# Fitting an antibody to a DUF7832 protein

How can an antibody grip a surface where acidic side chains sit among aromatic rings, aliphatic groups and a glycine-containing loop? Burying nonpolar atoms is generally favorable, but charges and backbone groups need new partners when they lose their water. This is the problem posed by our target, a DUF7832 domain-containing protein from Alcaligenes.

Target sequence: MKTHTDPVKYDAVDWHVGGDYPSDLGPQGGRTHIGMYLAWLVEKGLLANAFMDRYPNEVRQCRDHMIKGSQLLQECCDDVLVSEDMSEQGKAFSDFYYDELYLDDYVDTLDDEVLPSIYHVPDDWDSYETLRPVLEQRYQHWRQEQGLDD

Starting antibody Fv: VH: EVQLVQSGAEVKKPGESLKISCKGSGYSSRNDFIGWVRQMPGKGLEWMGDIFAFFENTTYSEKFKVQVTISADKSISTAYLQWSSLKASDTAMYYCARADHQLSDGYGQVLAYWGQGTLVTVSS VL: DIVMTQTPLSLSVTPGQPASISCRSSQSLLYSGGDNLLHWYLQKPGQSPQLLIYKASNRASGVPDRFSGSGSGTDFTLKISRVEAEDVGVYYCSQTYSEQPTFGQGTKVEIK

Here is the predicted structure of the unmutated complex.
Amino acid sequence: MKTHTDPVKYDAVDWHVGGDYPSDLGPQGGRTHIGMYLAWLVEKGLLANAFMDRYPNEVRQCRDHMIKGSQLLQECCDDVLVSEDMSEQGKAFSDFYYDELYLDDYVDTLDDEVLPSIYHVPDDWDSYETLRPVLEQRYQHWRQEQGLDD
Amino acid sequence: EVQLVQSGAEVKKPGESLKISCKGSGYSSRNDFIGWVRQMPGKGLEWMGDIFAFFENTTYSEKFKVQVTISADKSISTAYLQWSSLKASDTAMYYCARADHQLSDGYGQVLAYWGQGTLVTVSS
Amino acid sequence: DIVMTQTPLSLSVTPGQPASISCRSSQSLLYSGGDNLLHWYLQKPGQSPQLLIYKASNRASGVPDRFSGSGSGTDFTLKISRVEAEDVGVYYCSQTYSEQPTFGQGTKVEIK
């Protein structure tokens, strides 16, 4: 039986903002998709206790939509999405979902033919609220497959 | 296990086009980052460029960016290296390699898994 | 571009003896968080390159402990404590600090 206790780096802003990354965007365009996932982890209470103890005000502000997930990523996560910042449940779901399905769902939900690139998706709470039901459906389905309540 | 299988050796004439492939298996297709490396006969390794396949975000070596096109088809986990008009000086071994994101920081990616190589011979 | 300079370019070693290869970069490879973004590859005769050492000092999976990497900033060293026949090949250092990854020229290691 294979365990998934090893640290995992799921994504990083620096992976995106090189090469032919759109020249009209700063690093913020690479934060948007990661930040929306992080905001959802905040909403579901899927962050590590150590992370919440270290950044209690920032987590609360993100939960209350006072700061965006992209700002939390930049200020508290060094622009990297890592398993060490997640609870055990958060890691288990992210190992299943982020590596396999999240980017497809992000694109399917938020890409628009009129956008110059997927990095141009607006980093706003309206876009997050469009994405959130997709994440919630994936999470509830995964929990049912794992034999977990609700 | 991660495997990269490249298309077979090619013998071409100057001026012909060519597209060689690199098909990956044994890993998640998410964050699929494939680099291309040239090795001229008896010479060292030269990074040519790479592609972050899902977003089709390519980075080219300044030396190669007008000479080749790098592309991908994420639906079949395949990356491509393409010439519109080959020259004799393109005779070389071409490797694809996949990054291991767990080992990579910064703008570049650590190439942890390598294909078997595609020998391209261009002669008149 | 960050220039990677290896010395020596060629090395003949008696089996069982140590070998040392130097790699110097034209600028510091020390990244935020303290890691040096310098890596070592081995290309055995007739084979594809393989990763040996990443981030200056970490052995890749399956690499014997007779291989070790060290250094920081601009000066890096790969050491083989006891060279064996299967260690023959060309060793390359590489940097991933910049958007333009580069390789050193290579150091050919052979058994004499």
């Amino acid at each position: 039986m294979k365990t998934h206790t090893d640290p995992v780096k799921y994504d990083a802003v620096d992976w995106h903002v090189g090469g032919d990354y759109p020249s009209d965007l700063g690093p913020q365009g690479g934060r948007t998709h990661i930040g929306m996932y992080l905001a959802w982890l905040v909403e579901k209470g899927l962050l590590a206790n150590a992370f919440m103890d270290r950044y209690p005000n920032e987590v609360r502000q993100c939960r209350d939509h006072m700061i965006k997930g992209s700002q939390l990523l930049q200020e508290c996560c060094d622009d990297v999405l890592v398993s060490e910042d997640m609870s055990e449940q958060g890691k288990a779901f992210s190992d299943f979902y982020y590596d396999e399905l999240y980017l497809d769902d992000y694109v399917d939900t938020l890409d628009d033919e009129v956008l110059p690139s997927i990095y141009h998706v607006p980093d706003d709470w309206d876009s997050y609220e469009t994405l959130r039901p997709v994440l919630e459906q994936r999470y509830q389905h995964w929990r049912q497959e794992q034999g977990l309540d609700d | 296990e991660v495997q990269l299988v490249q298309s077979g050796a090619e013998v071409k004439k100057p001026g012909e086009s060519l597209k060689i492939s690199c098909k990956g298996s044994g890993y998640s297709s998410r964050n699929d980052f494939i680099g291309w490396v040239r090795q001229m006969p008896g010479k060292g390794l030269e990074w040519m460029g790479d592609i972050f396949a899902f977003f089709e975000n390519t980075t080219y070596s300044e030396k190669f960016k007008v000479q080749v096109t790098i592309s991908a088809d994420k639906s079949i986990s395949t990356a491509y290296l393409q010439w519109s008009s080959l020259k004799a000086s393109d005779t070389a071994m071409y490797y694809c390699a996949r990054a291991d994101h767990q080992l990579s920081d910064g703008y570049g990616q650590v190439l942890a898994y390598w294909g078997q190589g595609t020998l391209v011979t261009v002669s008149s | 571009d960050i220039v990677m300079t290896q010395t020596p370019l060629s090395l003949s070693v008696t089996p069982g003896q140590p070998a040392s290869i130097s790699c110097r970069s034209s600028q510091s490879l020390l990244y935020s968080g303290g890691d040096n973004l310098l890596h070592w590859y081995l290309q055995k005769p007739g084979q594809s390159p393989q990763l040996l050492i990443y981030k200056a000092s970490n052995r890749a999976s399956g690499v014997p402990d007779r291989f070790s990497g060290s250094g920081s900033g601009t000066d890096f060293t790969l050491k083989i404590s006891r060279v064996e026949a299967e260690d023959v090949g060309v060793y390359y250092c590489s940097q991933t600090y910049s958007e333009q990854p580069t390789f050193g020229q290579g150091t050919k290691v052979e058994i004499k």

Every structure and binding effect described here is computed, not measured. Antibody residues carry H: for heavy chain or L: for light chain and are numbered sequentially along each. Target residues have no prefix. Each mutant is compared with the parent, the best design so far.

## H:Q102Y/H:D105W

Problem: In CDR-H3, H:Q102 rests against V8 and K9 and hydrogen-bonds to the K9 backbone, while H:D105 forms a salt bridge with K9. Can aromatics replace them?

Solution: The pair is predicted to weaken binding, and the parent stays. The mutant cannot be placed reliably, though losing the charge partner of K9 is a plausible cost.

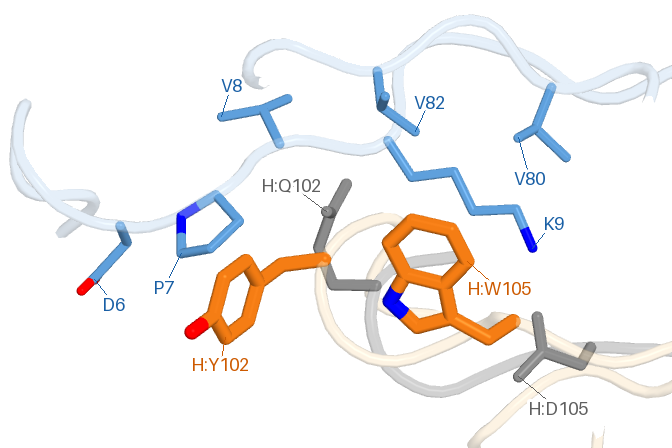
H:Q102Y/H:D105W near V8 and K9, with old side chains gray, new ones orange and target residues blue. Each close-up shows one of several predicted models, with close polar atoms joined by dashes; the text goes by what most predictions agree on, which may be fewer bonds.

## H:S28D

Problem: H:S28 in CDR-H1 hydrogen-bonds to E100. What does aspartate do here?

Solution: It is predicted to be tolerated, without gain, and is not kept. Aspartate touches E100 without the hydrogen bond, and the H:R30–E100 and L:E99–G18 contacts lapse, suggesting that these matter little here.

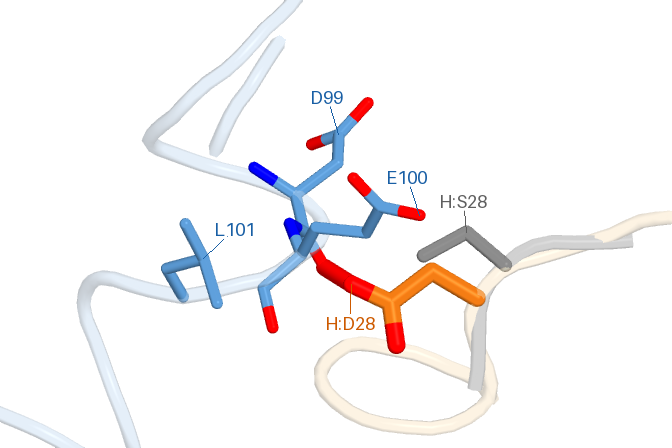
H:S28D beside D99 and E100.

## H:F54W/H:T59V

Problem: In CDR-H2, H:F54 lies against helical L103, D104 and V107, and H:T59 meets G19. How do a larger ring and a valine fare?

Solution: The calculation disfavors them, so both are dropped. No dependable pose emerges. Tryptophan may crowd the helix, or the threonine hydroxyl may be missed.

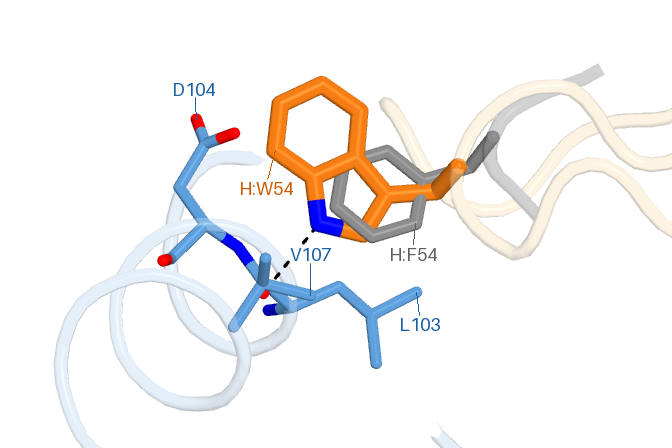
H:F54W with L103, D104 and V107.

## H:F54E/H:F55Y/H:N57Q

Problem: H:F54 covers that same helix, H:F55 contacts H16, L103, I118 and Y119, and H:N57 hydrogen-bonds to the backbone of H16, G18 and D20. What comes of adding polarity and lengthening the amide?

Solution: This is a poorer predicted binder and is set aside. Its placement is uncertain, but glutamate would probably sit badly beside acidic D104 and nonpolar L103.

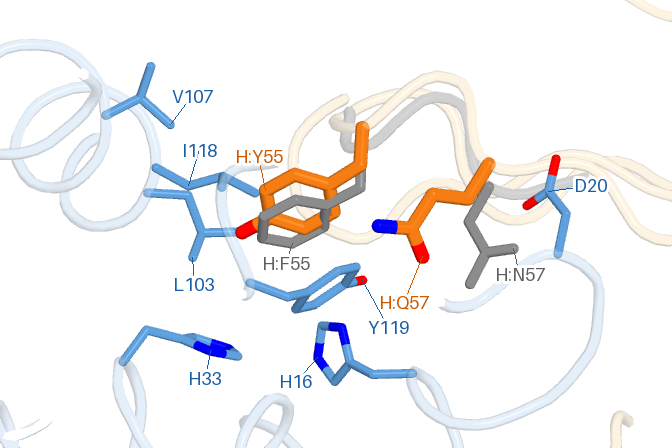
H:F55Y/H:N57Q overlaid on the parent's pose, near H16, D20 and Y119.

## H:H101G/L:E99K

Problem: H:H101 leans on W15, and L:E99 in CDR-L3 on G18. What if one loses its side chain and the other reverses charge?

Solution: The combination is predicted to be damaging and is discarded. Without a trustworthy pose, uncovering W15 and reversing the charge both remain possible causes.

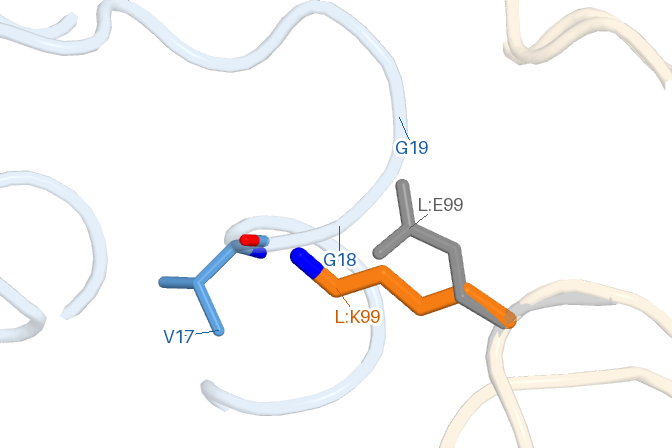
L:E99K overlaid on the parent's pose, beside V17, G18 and G19.

## H:E56N/H:T58I

Problem: H:E56 grazes D20, while H:T58 hydrogen-bonds to it through both backbone and side chain. How do asparagine and isoleucine compare?

Solution: They are predicted to strengthen binding, making this mutant the parent. H:I58 loses the side-chain bond but keeps the backbone ones, and H:F55 gains contact with H33. Removing an acid near D20 may ease repulsion, although neither substitution is tested alone.

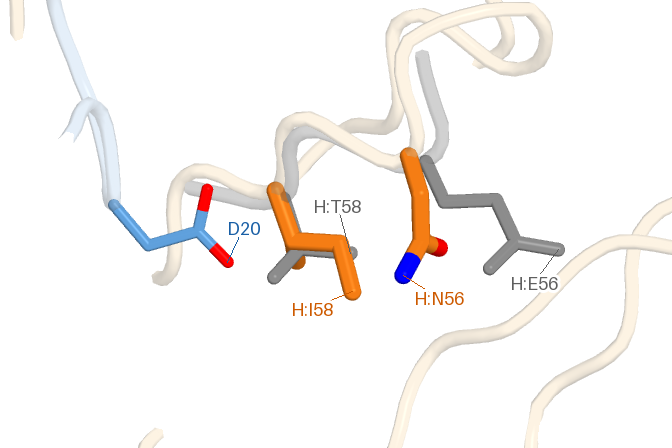
H:E56N/H:T58I beside D20.

## H:N56E/L:Q100S

Problem: H:N56 only brushes D20, and L:Q100 has no lasting target contact. What happens when glutamate returns alongside a light-chain serine?

Solution: Predicted binding diminishes, so the parent stands. H:E56 still hardly reaches D20, while H:F33 gains contact with W15. The result fits repulsion between acids, but the serine could also be responsible.

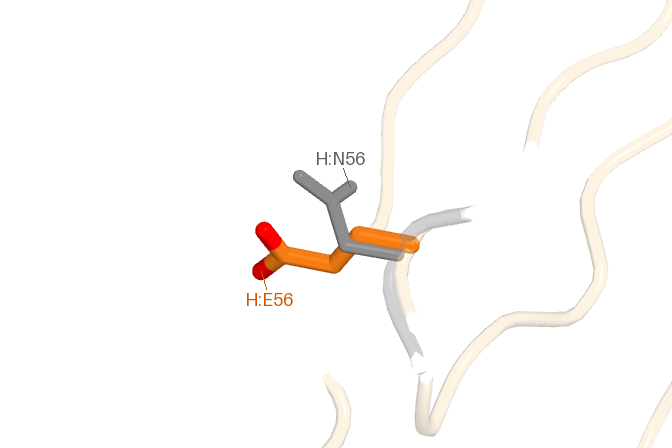
H:N56E, with no target residue close enough to draw.

## H:H101L/H:Y107T

Problem: H:H101 sits against W15, while H:Y107 skims D14, V17 and G18. Can leucine and threonine stand in for these rings?

Solution: The calculation favors the pair, and both carry forward. H:L101 retains W15, H:F33 joins it there, and H:T107 settles against D14, although the H:R30–D104 and H:F55–H33 contacts disappear. Smaller side chains may let CDR-H3 fit this helix more closely.

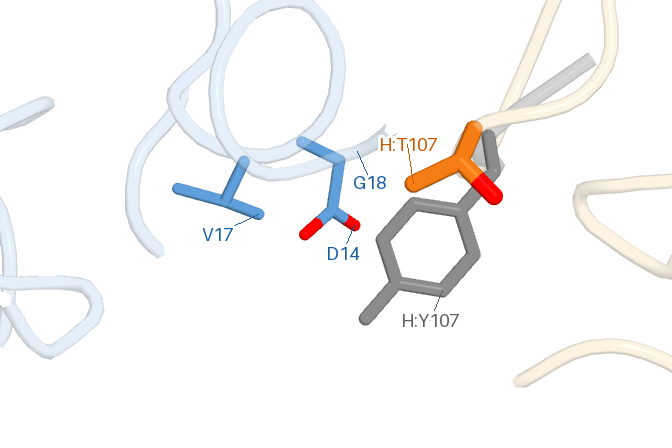
H:Y107T near D14, V17 and G18.

## H:F55T/H:N56H

Problem: H:F55 nestles among H16, L103, I118 and Y119, with H:N56 at the fringe of D20. What do threonine and histidine offer?

Solution: They are predicted to weaken binding greatly and are rejected. No reliable pose results, but threonine is probably too small to fill the ring's space.

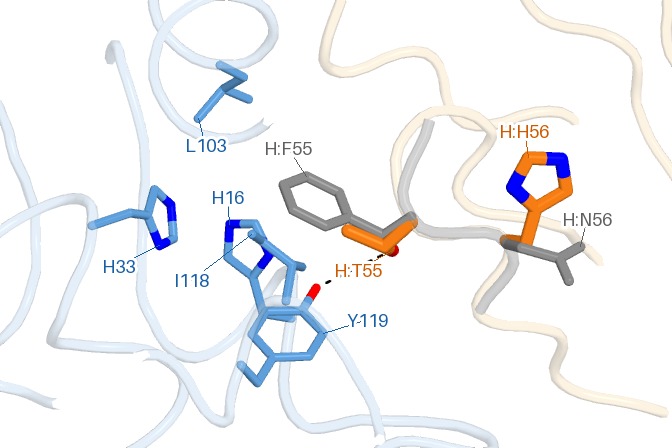
H:F55T/H:N56H with H16, L103, I118 and Y119.

## L:E99V

Problem: In this parent, L:E99 makes only glancing contact with G18 and G19. Does valine change anything?

Solution: The mutant is a far poorer predicted binder, so glutamate stays. Valine still grazes G18, and such faint contacts do not explain the large effect.

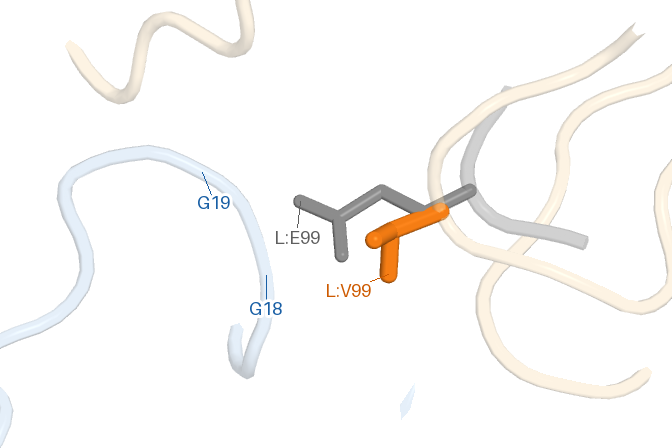
L:E99V beside G18 and G19.

## H:F52L

Problem: H:F52 in CDR-H2 touches W15 and H16. Does it need to be aromatic?

Solution: Leucine is predicted to boost binding and enters the parent. It keeps only H16, but H:N31 gains a hydrogen bond to D11 and H:F55 regains H33. Less bulk may let these other residues seat better.

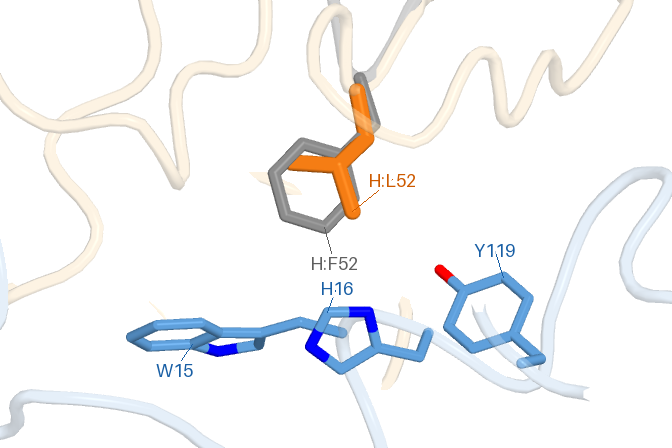
H:F52L near W15, H16 and Y119.

## H:A53I/H:N57K/H:S104M

Problem: H:A53 has no persistent contact, H:N57 bonds to the backbone of H16, G18 and D20, and the H:S104 backbone bonds to K9. How do three larger side chains fare?

Solution: Together they are predicted to be advantageous, and all are kept. H:K57 bonds to the W15 backbone and lies along H16, Y21 and Y119. H:M104 retains the K9 bond, H:I53 still lacks a steady partner, and H:Q102 reaches K2. Lysine's contact with the rings may help, but credit belongs to the set.

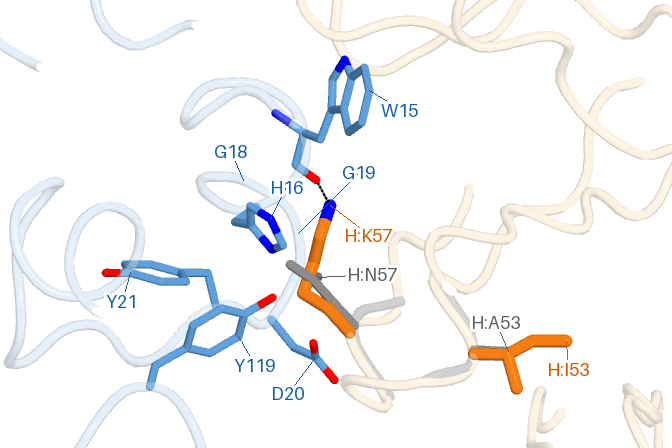
H:A53I/H:N57K with W15, H16, Y21 and Y119.

## H:F55L

Problem: H:F55 now contacts H16, H33, L103, I118 and Y119. Can leucine do this job?

Solution: The calculation strongly disfavors it, and phenylalanine remains. Leucine reaches only Y119, while contacts elsewhere rearrange, including loss of the H:N31–D11 bond. This pocket seems to need the ring's size and shape as well as its hydrophobicity.

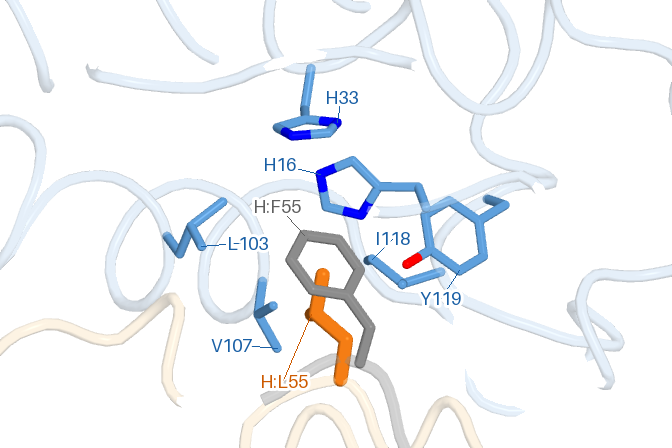
H:F55L among H16, H33, L103, I118 and Y119.

## L:E99D

Problem: L:E99 now rests on G18 and hydrogen-bonds to the G19 backbone. What does a shorter acid do?

Solution: Predicted binding is essentially unchanged, and the parent is retained. Aspartate gives up G18 but keeps the G19 bond. Given the valine result, the carboxylate appears more important than its reach.

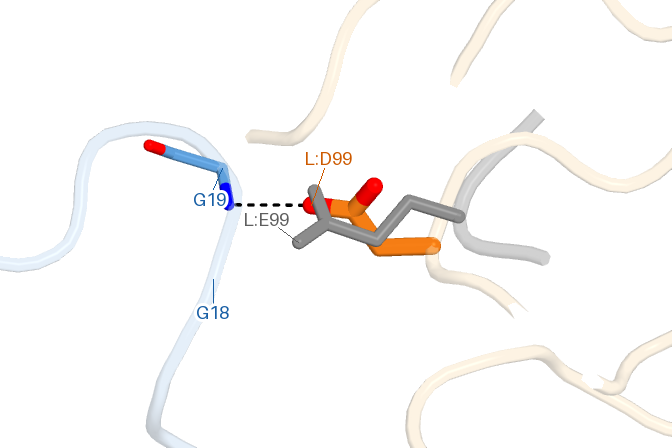
L:E99D next to G18 and G19.

## H:L101I/H:Q109K

Problem: H:L101 contacts W15, while H:Q109 has no stable target partner. What follows from moving a branch and adding a positive charge?

Solution: This better predicted binder becomes the parent. H:I101 holds W15, and H:K109 makes no steady contact. H:Q102 trades K2 for V8, while the H:L52–H16 contact and H:K57–W15 bond vanish. These shifts do not clearly explain the gain, though distant attraction to the acidic target might contribute.

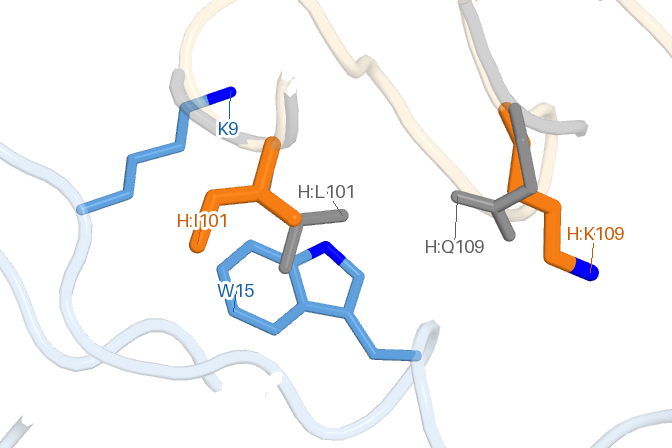
H:L101I/H:Q109K with K9 and W15.

## H:T59R

Problem: H:T59 lies against G19, just before acidic D20. Does arginine suit this spot?

Solution: It is predicted to be severely damaging, so threonine stays. Arginine still touches G19 and H:K57 recovers its W15 bond, but L:E99 loses both G18 and G19. The long cation may displace that glutamate or draw it away.

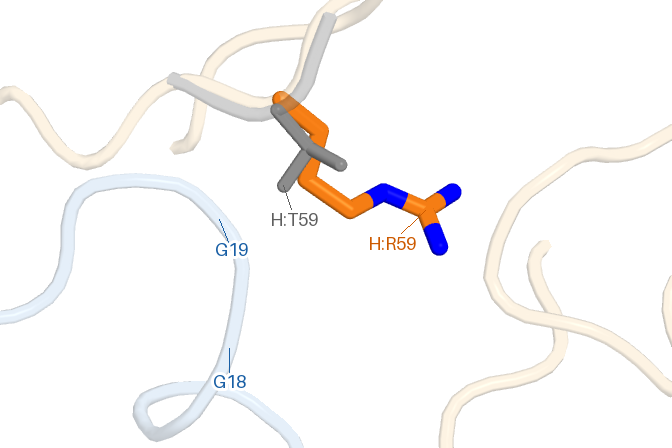
H:T59R beside G18 and G19.

## What this target wants

The best design combines H:F52L/H:A53I/H:E56N/H:N57K/H:T58I/H:H101I/H:S104M/H:Y107T/H:Q109K and is a far better predicted binder than the start, with a confidently modelled interface.

Its sequence: VH: EVQLVQSGAEVKKPGESLKISCKGSGYSSRNDFIGWVRQMPGKGLEWMGDILIFFNKITYSEKFKVQVTISADKSISTAYLQWSSLKASDTAMYYCARADIQLMDGTGKVLAYWGQGTLVTVSS VL: DIVMTQTPLSLSVTPGQPASISCRSSQSLLYSGGDNLLHWYLQKPGQSPQLLIYKASNRASGVPDRFSGSGSGTDFTLKISRVEAEDVGVYYCSQTYSEQPTFGQGTKVEIK

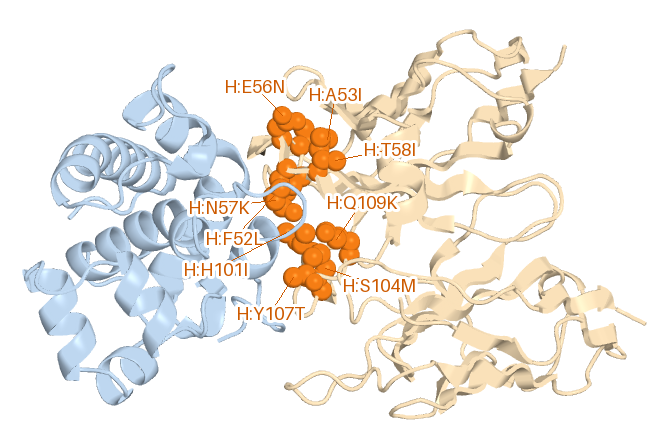
The final complex, with target pale blue, antibody pale orange and side chains that differ from the start as orange spheres.

The predictions favor a nonpolar core: phenylalanine at H:55 among H16, H33, L103, I118 and Y119, with H:F54 against the adjoining helix. They prefer leucine to phenylalanine at H:52. The favored combinations also put an aliphatic residue at H:101 on W15 and lysine at H:57 along H16 and Y21.

Around this core, the favored design keeps backbone bonds from H:58 to D20, polar H:Q102 and acidic H:D105 at K9, and an acid at L:99 with compact H:T59 by the glycine loop. The clearest predicted mistakes are shrinking H:F55, making L:E99 hydrophobic and placing arginine at H:59. Acids at H:54 or H:56 and aromatics facing K9 also look unpromising, though that evidence comes only from combined substitutions.